# Interface edits in a nanobody designed against a DUF1416 protein

The target was a DUF1416 domain-containing protein from Streptosporangiales.

Target sequence: MSQGCGAPAQTVTLPVGVDLSSQAIIQGVVTGTGGTAYARLLDRTGEFAGEVVVSDEGVFRFFAAPGRWTVRIIAAGGVTRDVEVEAKLGEVTQVSIDL

Starting nanobody, numbered sequentially along the chain: EVQLQASGGGLVQPGGSLRLSCAASGIIFRLYFMSWYRQAPGKQREVVATITDTGFPLYQDSVEGRFTISRDMAKNTVYLQMNSLKPEDTAVYFCNAKGQGPNTENYWGQGTQVTVSS

The two are predicted to dock like this:
């Protein structure tokens, strides 16, 4: 079978053409999940803002407004880890999370 | 009182399918992560799949693509559809309900035996 998977996996490198001057990016690498995982983004009041699948390579990325956010990693069994981050316009904020 | 009633186990041949059910009572179902765990003889209990409060399914590596967790909010029931079963899936399967965040309730049901044998 040809390699006909759907959407490309997220990687630590940004897609070509991303304009960082107007964006704040939070991305990271997750290890220790033992399976599939997702990242939930919570705003500074603790409210849900979004969630993305952690890729097979363990990578997640959010495009967010500048400011304080919480990234919650969630894995099977309800295992969670919260990390607070500060997103800044024109920057990629990197996190590494080991469950 | 919180009760989690698991059912649907049985004996199947490799490549076969089973569907497990877990009916929950005594909790506000939509507020909990619901999980299936399994324990084979001589092994530690391990998570198989979880469905979150937002309905997001999560799987252990060894079952991804073969097992599907789902829920019926009207029946307060979580399901595990197990396809392409292998002998290594043989275990007692347990239903679990866990509240979000640290230091929350963690409830276990009785196990149901799944045996995959040719």
């Amino acid at each position: 079978m040809s390699q006909g998977c759907g959407a490309p996996a997220q990687t630590v490198t940004l897609p070509v053409g991303v304009d960082l001057s107007s964006q704040a990016i939070i991305q990271g690498v997750v290890t220790g999940t033992g399976g599939t995982a997702y990242a939930r983004l919570l705003d500074r009041t603790g409210e849900f803002a979004g969630e993305v699948v952690v890729s097979d390579e363990g990578v997640f990325r959010f495009f967010a407004a500048p400011g304080r956010w919480t990234v919650r990693i969630i894995a099977a069994g309800g295992v969670t880890r919260d990390v607070e981050v500060e997103a800044k316009l024109g920057e990629v904020t990197q996190v590494s999370i080991d469950l | 009182e919180v009760q989690l009633q698991a059912s649907g186990g049985g004996l199947v041949q490799p490549g076969g399918s089973l569907r497990l059910s877990c009916a929950a009572s005594g909790i506000i179902f939509r507020l909990y992560f619901m999980s299936w765990y399994r324990q084979a003889p001589g092994k530690q209990r391990e998570v198989v799949a979880t469905i979150t409060d937002t309905g997001f399914p999560l799987y252990q590596d060894s079952v991804e693509g073969r097992f599907t967790i789902s829920r019926d909010m009207a029946k307060n029931t979580v399901y595990l559809q197990m396809n392409s079963l292998k002998p290594e899936d043989t275990a007692v399967y347990f239903c679990n309900a866990k509240g979000q965040g640290p230091n929350t309730e963690n409830y276990w049901g009785q196990g149901t035996q799944v045996t995959v044998s040719s």

Every structure and every effect on binding described here was computed, and none was measured in an experiment.

(1) The mutant L58P+Y59H altered the binder's CDR2, where Leu58 lay against target Ala37, Tyr38, Ile74, Ala75 and Ala76, and the Tyr59 backbone hydrogen-bonded to target Thr36. The predicted interaction lost a great deal of strength against the starting sequence, which remained the working design. The complex could not be modelled reliably. Proline may have removed packing and distorted the neighbouring backbone, but the two edits were not separated.

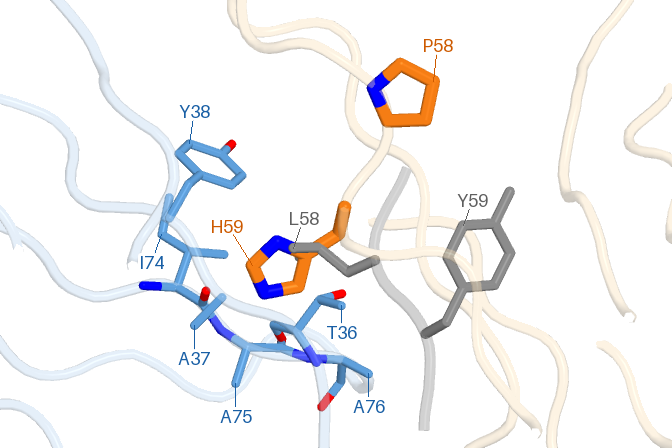
L58P+Y59H is laid onto the earlier design's pose, with old side chains in gray, new ones in orange, and target Thr36 to Tyr38 and Ile74 to Ala76 in blue. These views use one predicted model apiece and draw its polar contacts as dashes; only those that persist from model to model count as bonds in the text.

(2) L58G alone removed the binder side chain that bridged target Ala37, Tyr38 and Ile74 to Ala76. It was predicted to reduce affinity and was not kept. No dependable binding geometry emerged, but this single edit suggested that the largely nonpolar patch needed the cover that leucine provided.

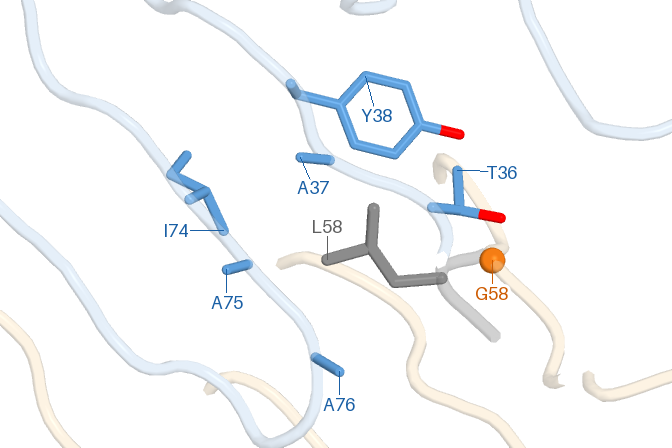
L58G is shown with target Thr36 to Tyr38 and Ile74 to Ala76.

(3) P57G+N103S replaced Pro57 in CDR2, which grazed target Thr36, and Asn103 in CDR3, which had no persistent target contact. Predicted binding surpassed that of the working design, and both edits were carried forward. Gly57 still only grazed the same threonine, and Ser103 found no partner, so the contacts did not explain the gain. A more flexible CDR2 backbone was one possible cause.

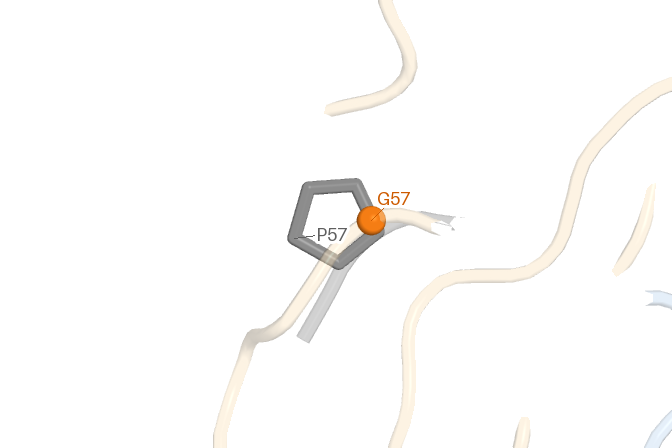
P57G is shown with no target residue near enough to be drawn.

(4) F33N+Y59Q changed Phe33 in CDR1, which rested on target Ile74 and Gly78, and binder Tyr59, whose backbone bonded to target Thr36. The prediction was for far worse binding, and the mutant was set aside. It could not be placed on the target with confidence. A small polar asparagine would probably cover the target isoleucine poorly, although Y59Q may also have contributed.

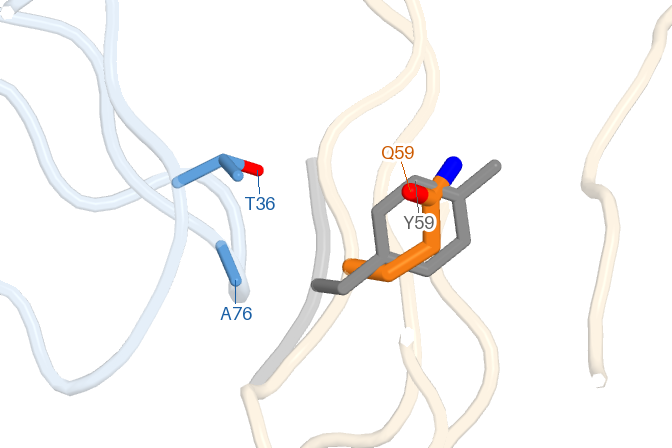
Y59Q is shown with target Thr36 and Ala76.

(5) Q100H+P102R lay in CDR3, where Gln100 now only brushed target Arg40 and Pro102 made no lasting contact. The modelled interaction gained strength over the working design, which took up both edits. Neither new residue engaged the target steadily, but binder Lys98 acquired a hydrogen bond to the backbone of target Gly77. The benefit may therefore have come indirectly from a shift in the loop, and could not be assigned to either edit.

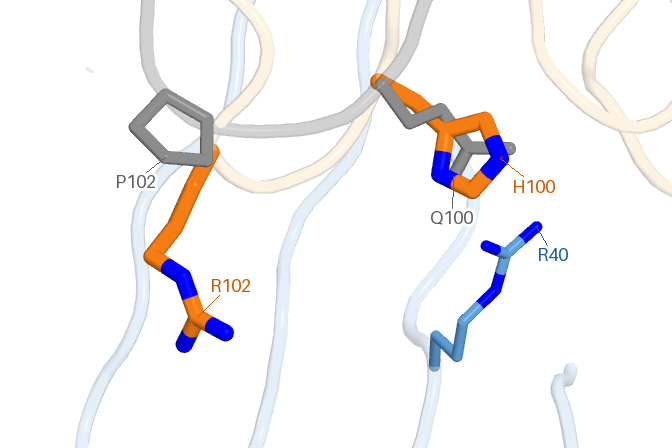
Q100H+P102R is shown with target Arg40.

(6) F56I+G57P exchanged Phe56 in CDR2, which lay against target Tyr38 and Glu51, and restored proline at binder Gly57, which lightly touched target Thr36 and Tyr38. The pair was computed to be about neutral for affinity and was not adopted. Ile56 packed against target Tyr38 alone, Pro57 grazed target Thr36, and binder Asp61 gained packing on target Gly34. The ring's contact with the glutamate appeared dispensable, unless the two edits offset each other.

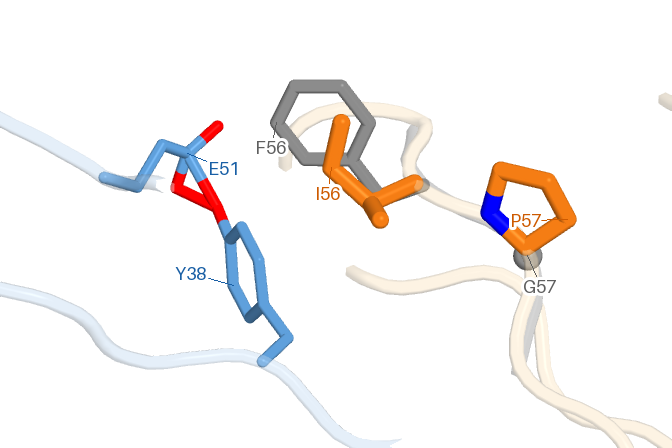
F56I+G57P is shown with target Tyr38 and Glu51.

(7) S35I+F56Y enlarged Ser35 in CDR1, which scarcely reached target Gly77, and added a hydroxyl to binder Phe56 beside target Tyr38 and Glu51. Predicted binding trailed that of the working design, which was retained. Ile35 now pressed on target Gly77, Tyr56 kept both partners, and packing increased at several other positions. However, binder Tyr59 and Asp61 lost their backbone pairing with target Thr36 and Gly34, and binder Thr50 left target Ala76. The added bulk may have displaced the binder from these contacts.

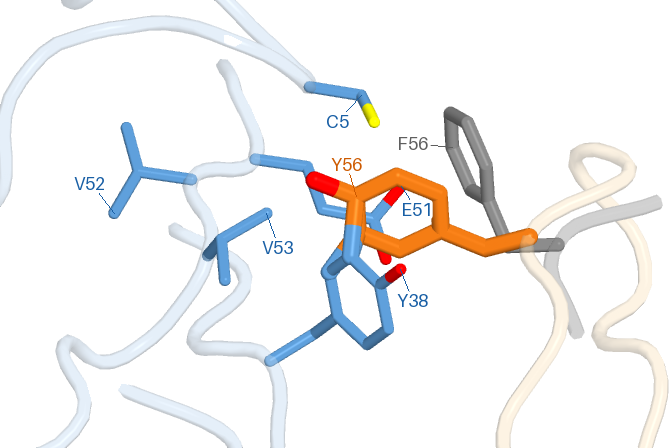
F56Y is shown with target Cys5, Tyr38, Glu51, Val52 and Val53.

(8) G57P+G99R replaced two binder glycines, Gly57 at the edge of target Thr36 and Tyr38, and Gly99 in CDR3, which had no stable contact. The computed verdict was worse binding, and neither edit was kept. Pro57 grazed target Thr36 and Arg99 found no partner, while binder Leu58 and Asp61 added packing on target Thr36 and Gly34, respectively. These contacts did not account for the loss, which may have reflected reduced backbone freedom.

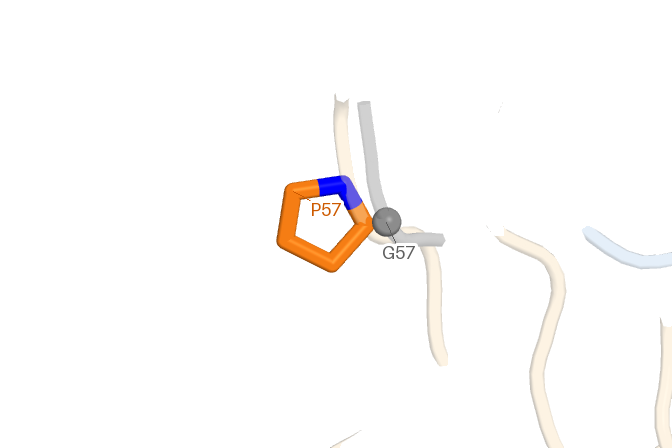
G57P is shown without target residues, none being close enough to draw.

(9) S35V+L58F enlarged binder Ser35, marginally in contact with target Gly77, and binder Leu58, seated on the patch around target Tyr38 and Ile74. The interaction was predicted to lose strength, so the working design stood. Val35 packed against target Gly77, Phe58 extended to target Thr36, and binder His100 hydrogen-bonded to target Arg72. Yet binder Val47 and Thr50 lost their packing on target Ala76, and binder Tyr59 its backbone pairing with target Thr36. As in mutant 7, larger residues seemed to unseat existing contacts.

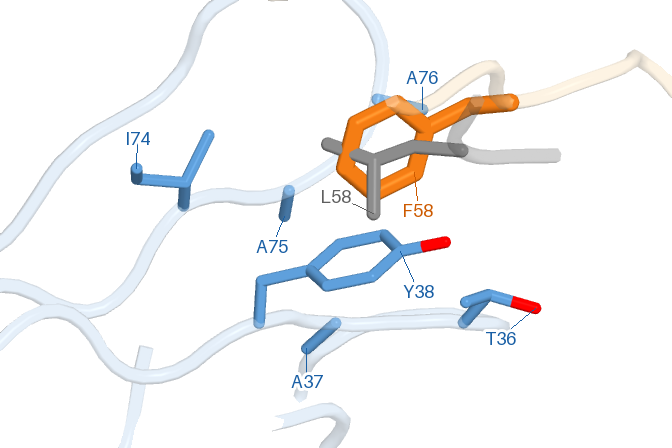
L58F is shown with target Thr36 to Tyr38 and Ile74 to Ala76.

(10) F56G removed the CDR2 ring that lay against target Tyr38 and Glu51. This was predicted to be a strongly affinity-enhancing change, and it entered the working design. Gly56 itself hardly touched target Tyr38, but binder Thr52 now packed against that tyrosine and the Gly57 backbone hydrogen-bonded to it. Binder Leu58 also reached target Thr36. Removing the ring, or allowing backbone angles favourable to glycine, probably let the loop settle closer around the tyrosine.

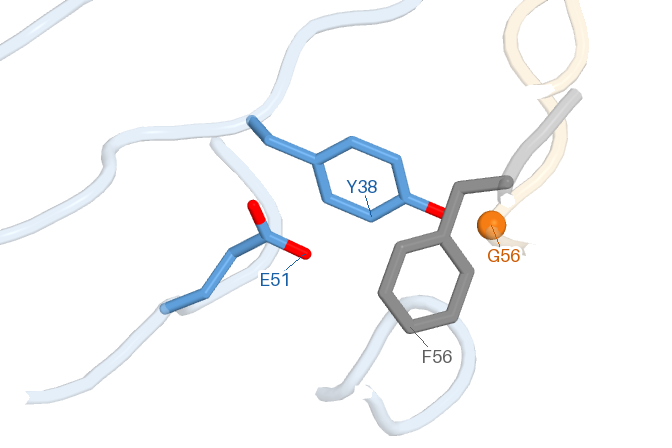
F56G is shown with target Tyr38 and Glu51.

(11) F33T+Y59Q altered binder Phe33, which covered target Ile74 and Gly78, and binder Tyr59, the backbone partner of target Thr36. Predicted binding fell far behind that of the working design, and the mutant was discarded. No trustworthy model of the complex was obtained. Threonine may have been too small to replace the ring, but because mutant 4 also carried Y59Q, the cause remained ambiguous.

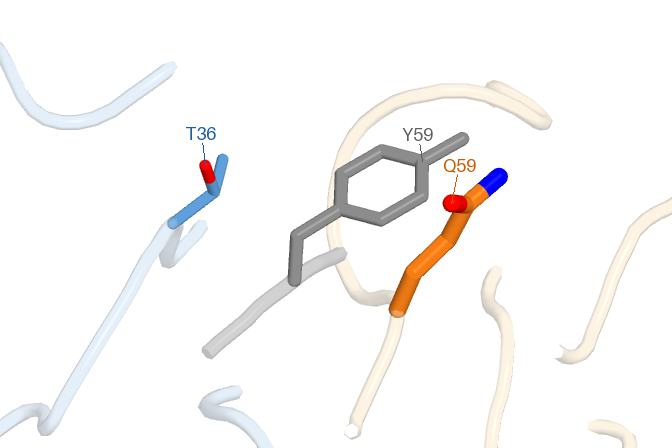
Y59Q is shown with target Thr36.

(12) G56E+Y59P changed binder Gly56, in slight contact with target Tyr38, and binder Tyr59, bonded through its backbone to target Thr36. Binding was computed to be far worse, and the edits were dropped. Pro59 kept a backbone bond to the threonine and packed against it. Glu56 packed on and hydrogen-bonded to target Tyr38 but lay near target Glu51, while binder Thr52 and Gly57 lost their hold on the tyrosine. Charge repulsion and a disturbed loop were plausible causes.

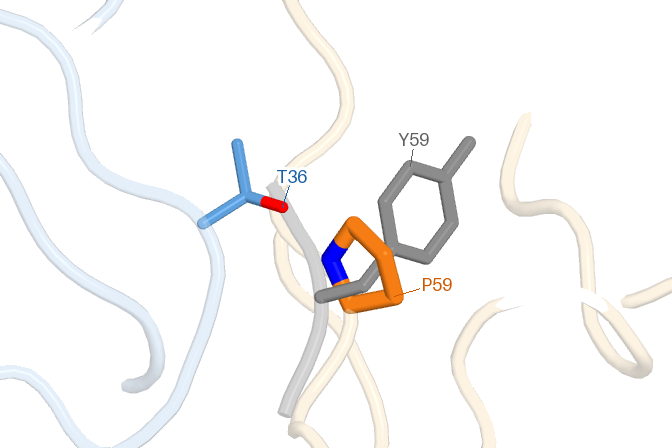
Y59P is shown with target Thr36.

(13) T54S+L58I made two conservative changes in CDR2, at Thr54, which just reached target Arg40 and Glu51, and at Leu58, which spanned target Thr36 to Tyr38 and Ile74 to Ala76. The modelled interaction was much weaker than that of the working design, which was unchanged. Ser54 hydrogen-bonded to both charged residues, but Ile58 missed target Ala37. Binder Thr50, Thr52 and Glu64 also lost packing on target Ala76, Tyr38 and Thr36, respectively. Isoleucine, branched nearer the backbone, may have fitted too poorly for the new bonds to compensate.

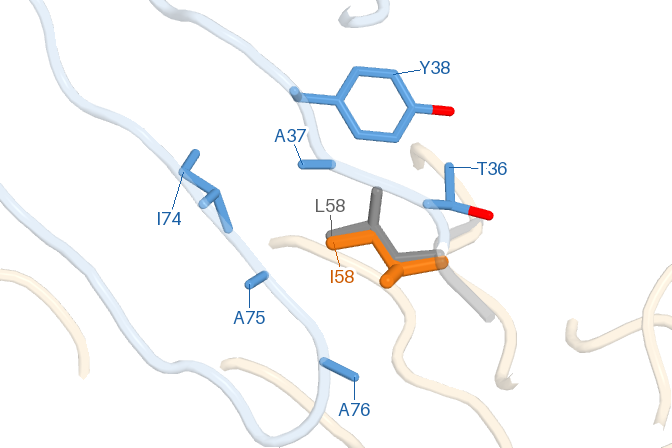
L58I is shown with target Thr36 to Tyr38 and Ile74 to Ala76.

(14) T50S+L58F trimmed Thr50 in CDR2, which packed against target Ala76 and bonded to the backbone of target Gly77, and enlarged binder Leu58 on the adjoining patch. The pair was predicted to reduce affinity sharply and was not retained. Ser50 preserved both contacts, whereas Phe58 lost target Ala37. Despite some gains elsewhere, binder Val47 and Thr52 lost packing on target Gly77 and Tyr38, and binder Tyr59 its backbone pairing with target Thr36. That pairing had also broken in mutant 9, suggesting that phenylalanine was too bulky here.

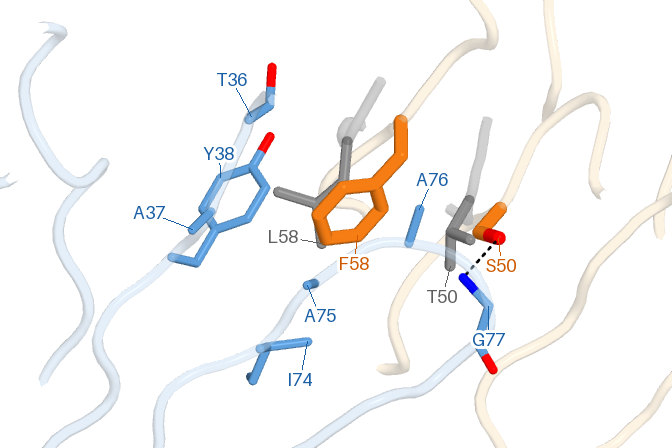
T50S+L58F is shown with target Thr36 to Tyr38 and Ile74 to Gly77.

(15) F33V+G101L replaced binder Phe33, lying over target Ile74 and Gly78, and Gly101 in CDR3, which skimmed target Arg72. Expected binding trailed that of the working design by a wide margin, so neither edit was adopted. Val33 kept only a faint contact with target Gly78, and Leu101 still merely skimmed the arginine. Lost aromatic packing was the simplest explanation, although a cost from G101L could not be excluded.

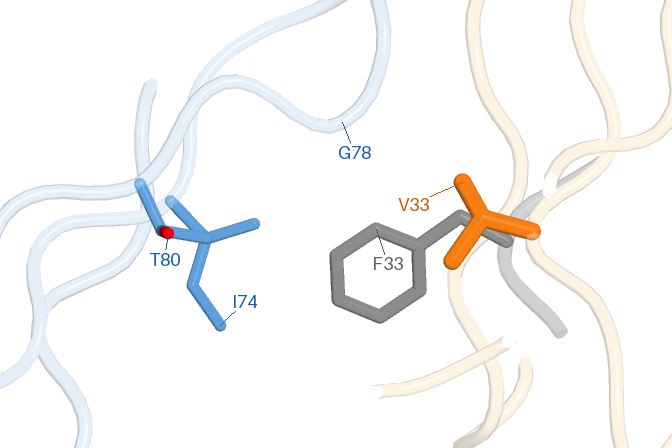
F33V is shown with target Ile74, Gly78 and Thr80.

(16) G56D+Y59L edited binder Gly56, at the margin of target Tyr38, and binder Tyr59, paired with target Thr36. The prediction was for far worse binding, and the working design stood. Leu59 preserved the backbone bonds. Asp56 packed against target Tyr38 but approached target Glu51, and binder Thr52 and Gly57 lost their contacts with the tyrosine. The resemblance to mutant 12 suggested that an acidic side chain at position 56 both crowded the loop and repelled the target.

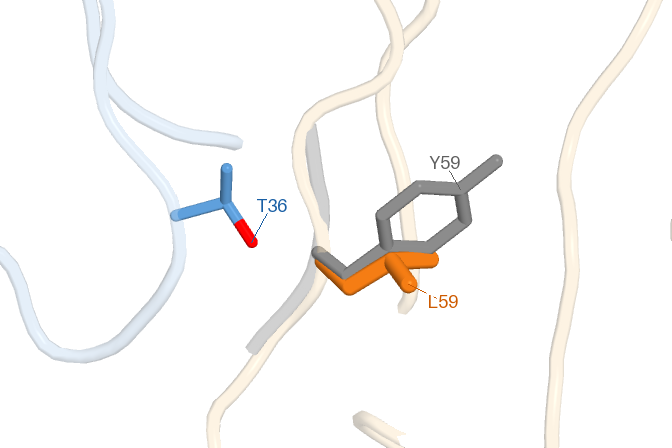
Y59L is shown with target Thr36.

(17) F33M+G57A changed binder Phe33, packed against target Ile74 and Gly78, and binder Gly57, whose backbone bonded to target Tyr38. The predicted interaction lost much of its strength, and the mutant was rejected. Met33 and Ala57 both preserved those contacts, but binder Thr52 no longer packed on the tyrosine. Binder Glu64 also ceased to lie near target Asp56, which should have eased repulsion, so the contacts explained the large loss poorly. Methionine's flexibility or alanine's added methyl group may have loosened the fit.

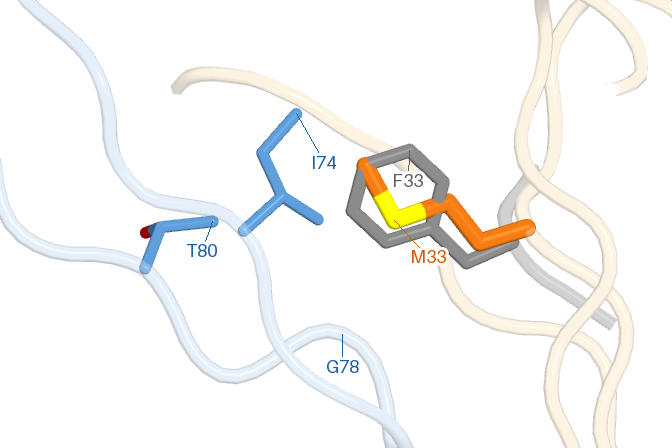
F33M is shown with target Ile74, Gly78 and Thr80.

The best design overall was mutant 10, which carried F56G+P57G+Q100H+P102R+N103S. It was predicted to bind far better than the starting nanobody, and its interface was modelled with confidence.

Final sequence: EVQLQASGGGLVQPGGSLRLSCAASGIIFRLYFMSWYRQAPGKQREVVATITDTGGGLYQDSVEGRFTISRDMAKNTVYLQMNSLKPEDTAVYFCNAKGHGRSTENYWGQGTQVTVSS

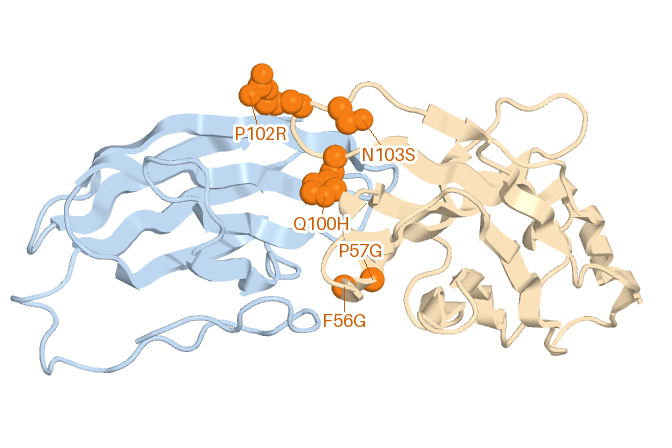
The whole final complex is shown with the target in pale blue, the binder in pale orange and the side chains that differ from the start as orange spheres.

The predictions favoured a binder that fitted closely over target Thr36 to Tyr38 and Ile74 to Gly78. Leucine at binder position 58 bridged these segments, and phenylalanine at position 33 covered target Ile74 and Gly78. Every mutant that replaced either fared worse, although only L58G was tested alone. Around them, binder Val47 and Thr50 met target Ala76 and Gly77, binder Asp53 formed a salt bridge with target Arg40, and the backbones of binder Tyr59 and Asp61 paired with target Thr36 and Gly34.

The clearest predicted preference was for glycine at binder position 56, next to Gly57, which apparently let CDR2 close around target Tyr38. The retained CDR3 edits were favoured only as parts of pairs and made no steady contacts themselves. On the evidence of paired edits, the features to avoid were acidic residues near target Glu51, larger side chains at binder position 35, and isoleucine or phenylalanine at position 58. Added contacts did not improve predicted binding when they came at the expense of the backbone pairing or the close fit around target Tyr38.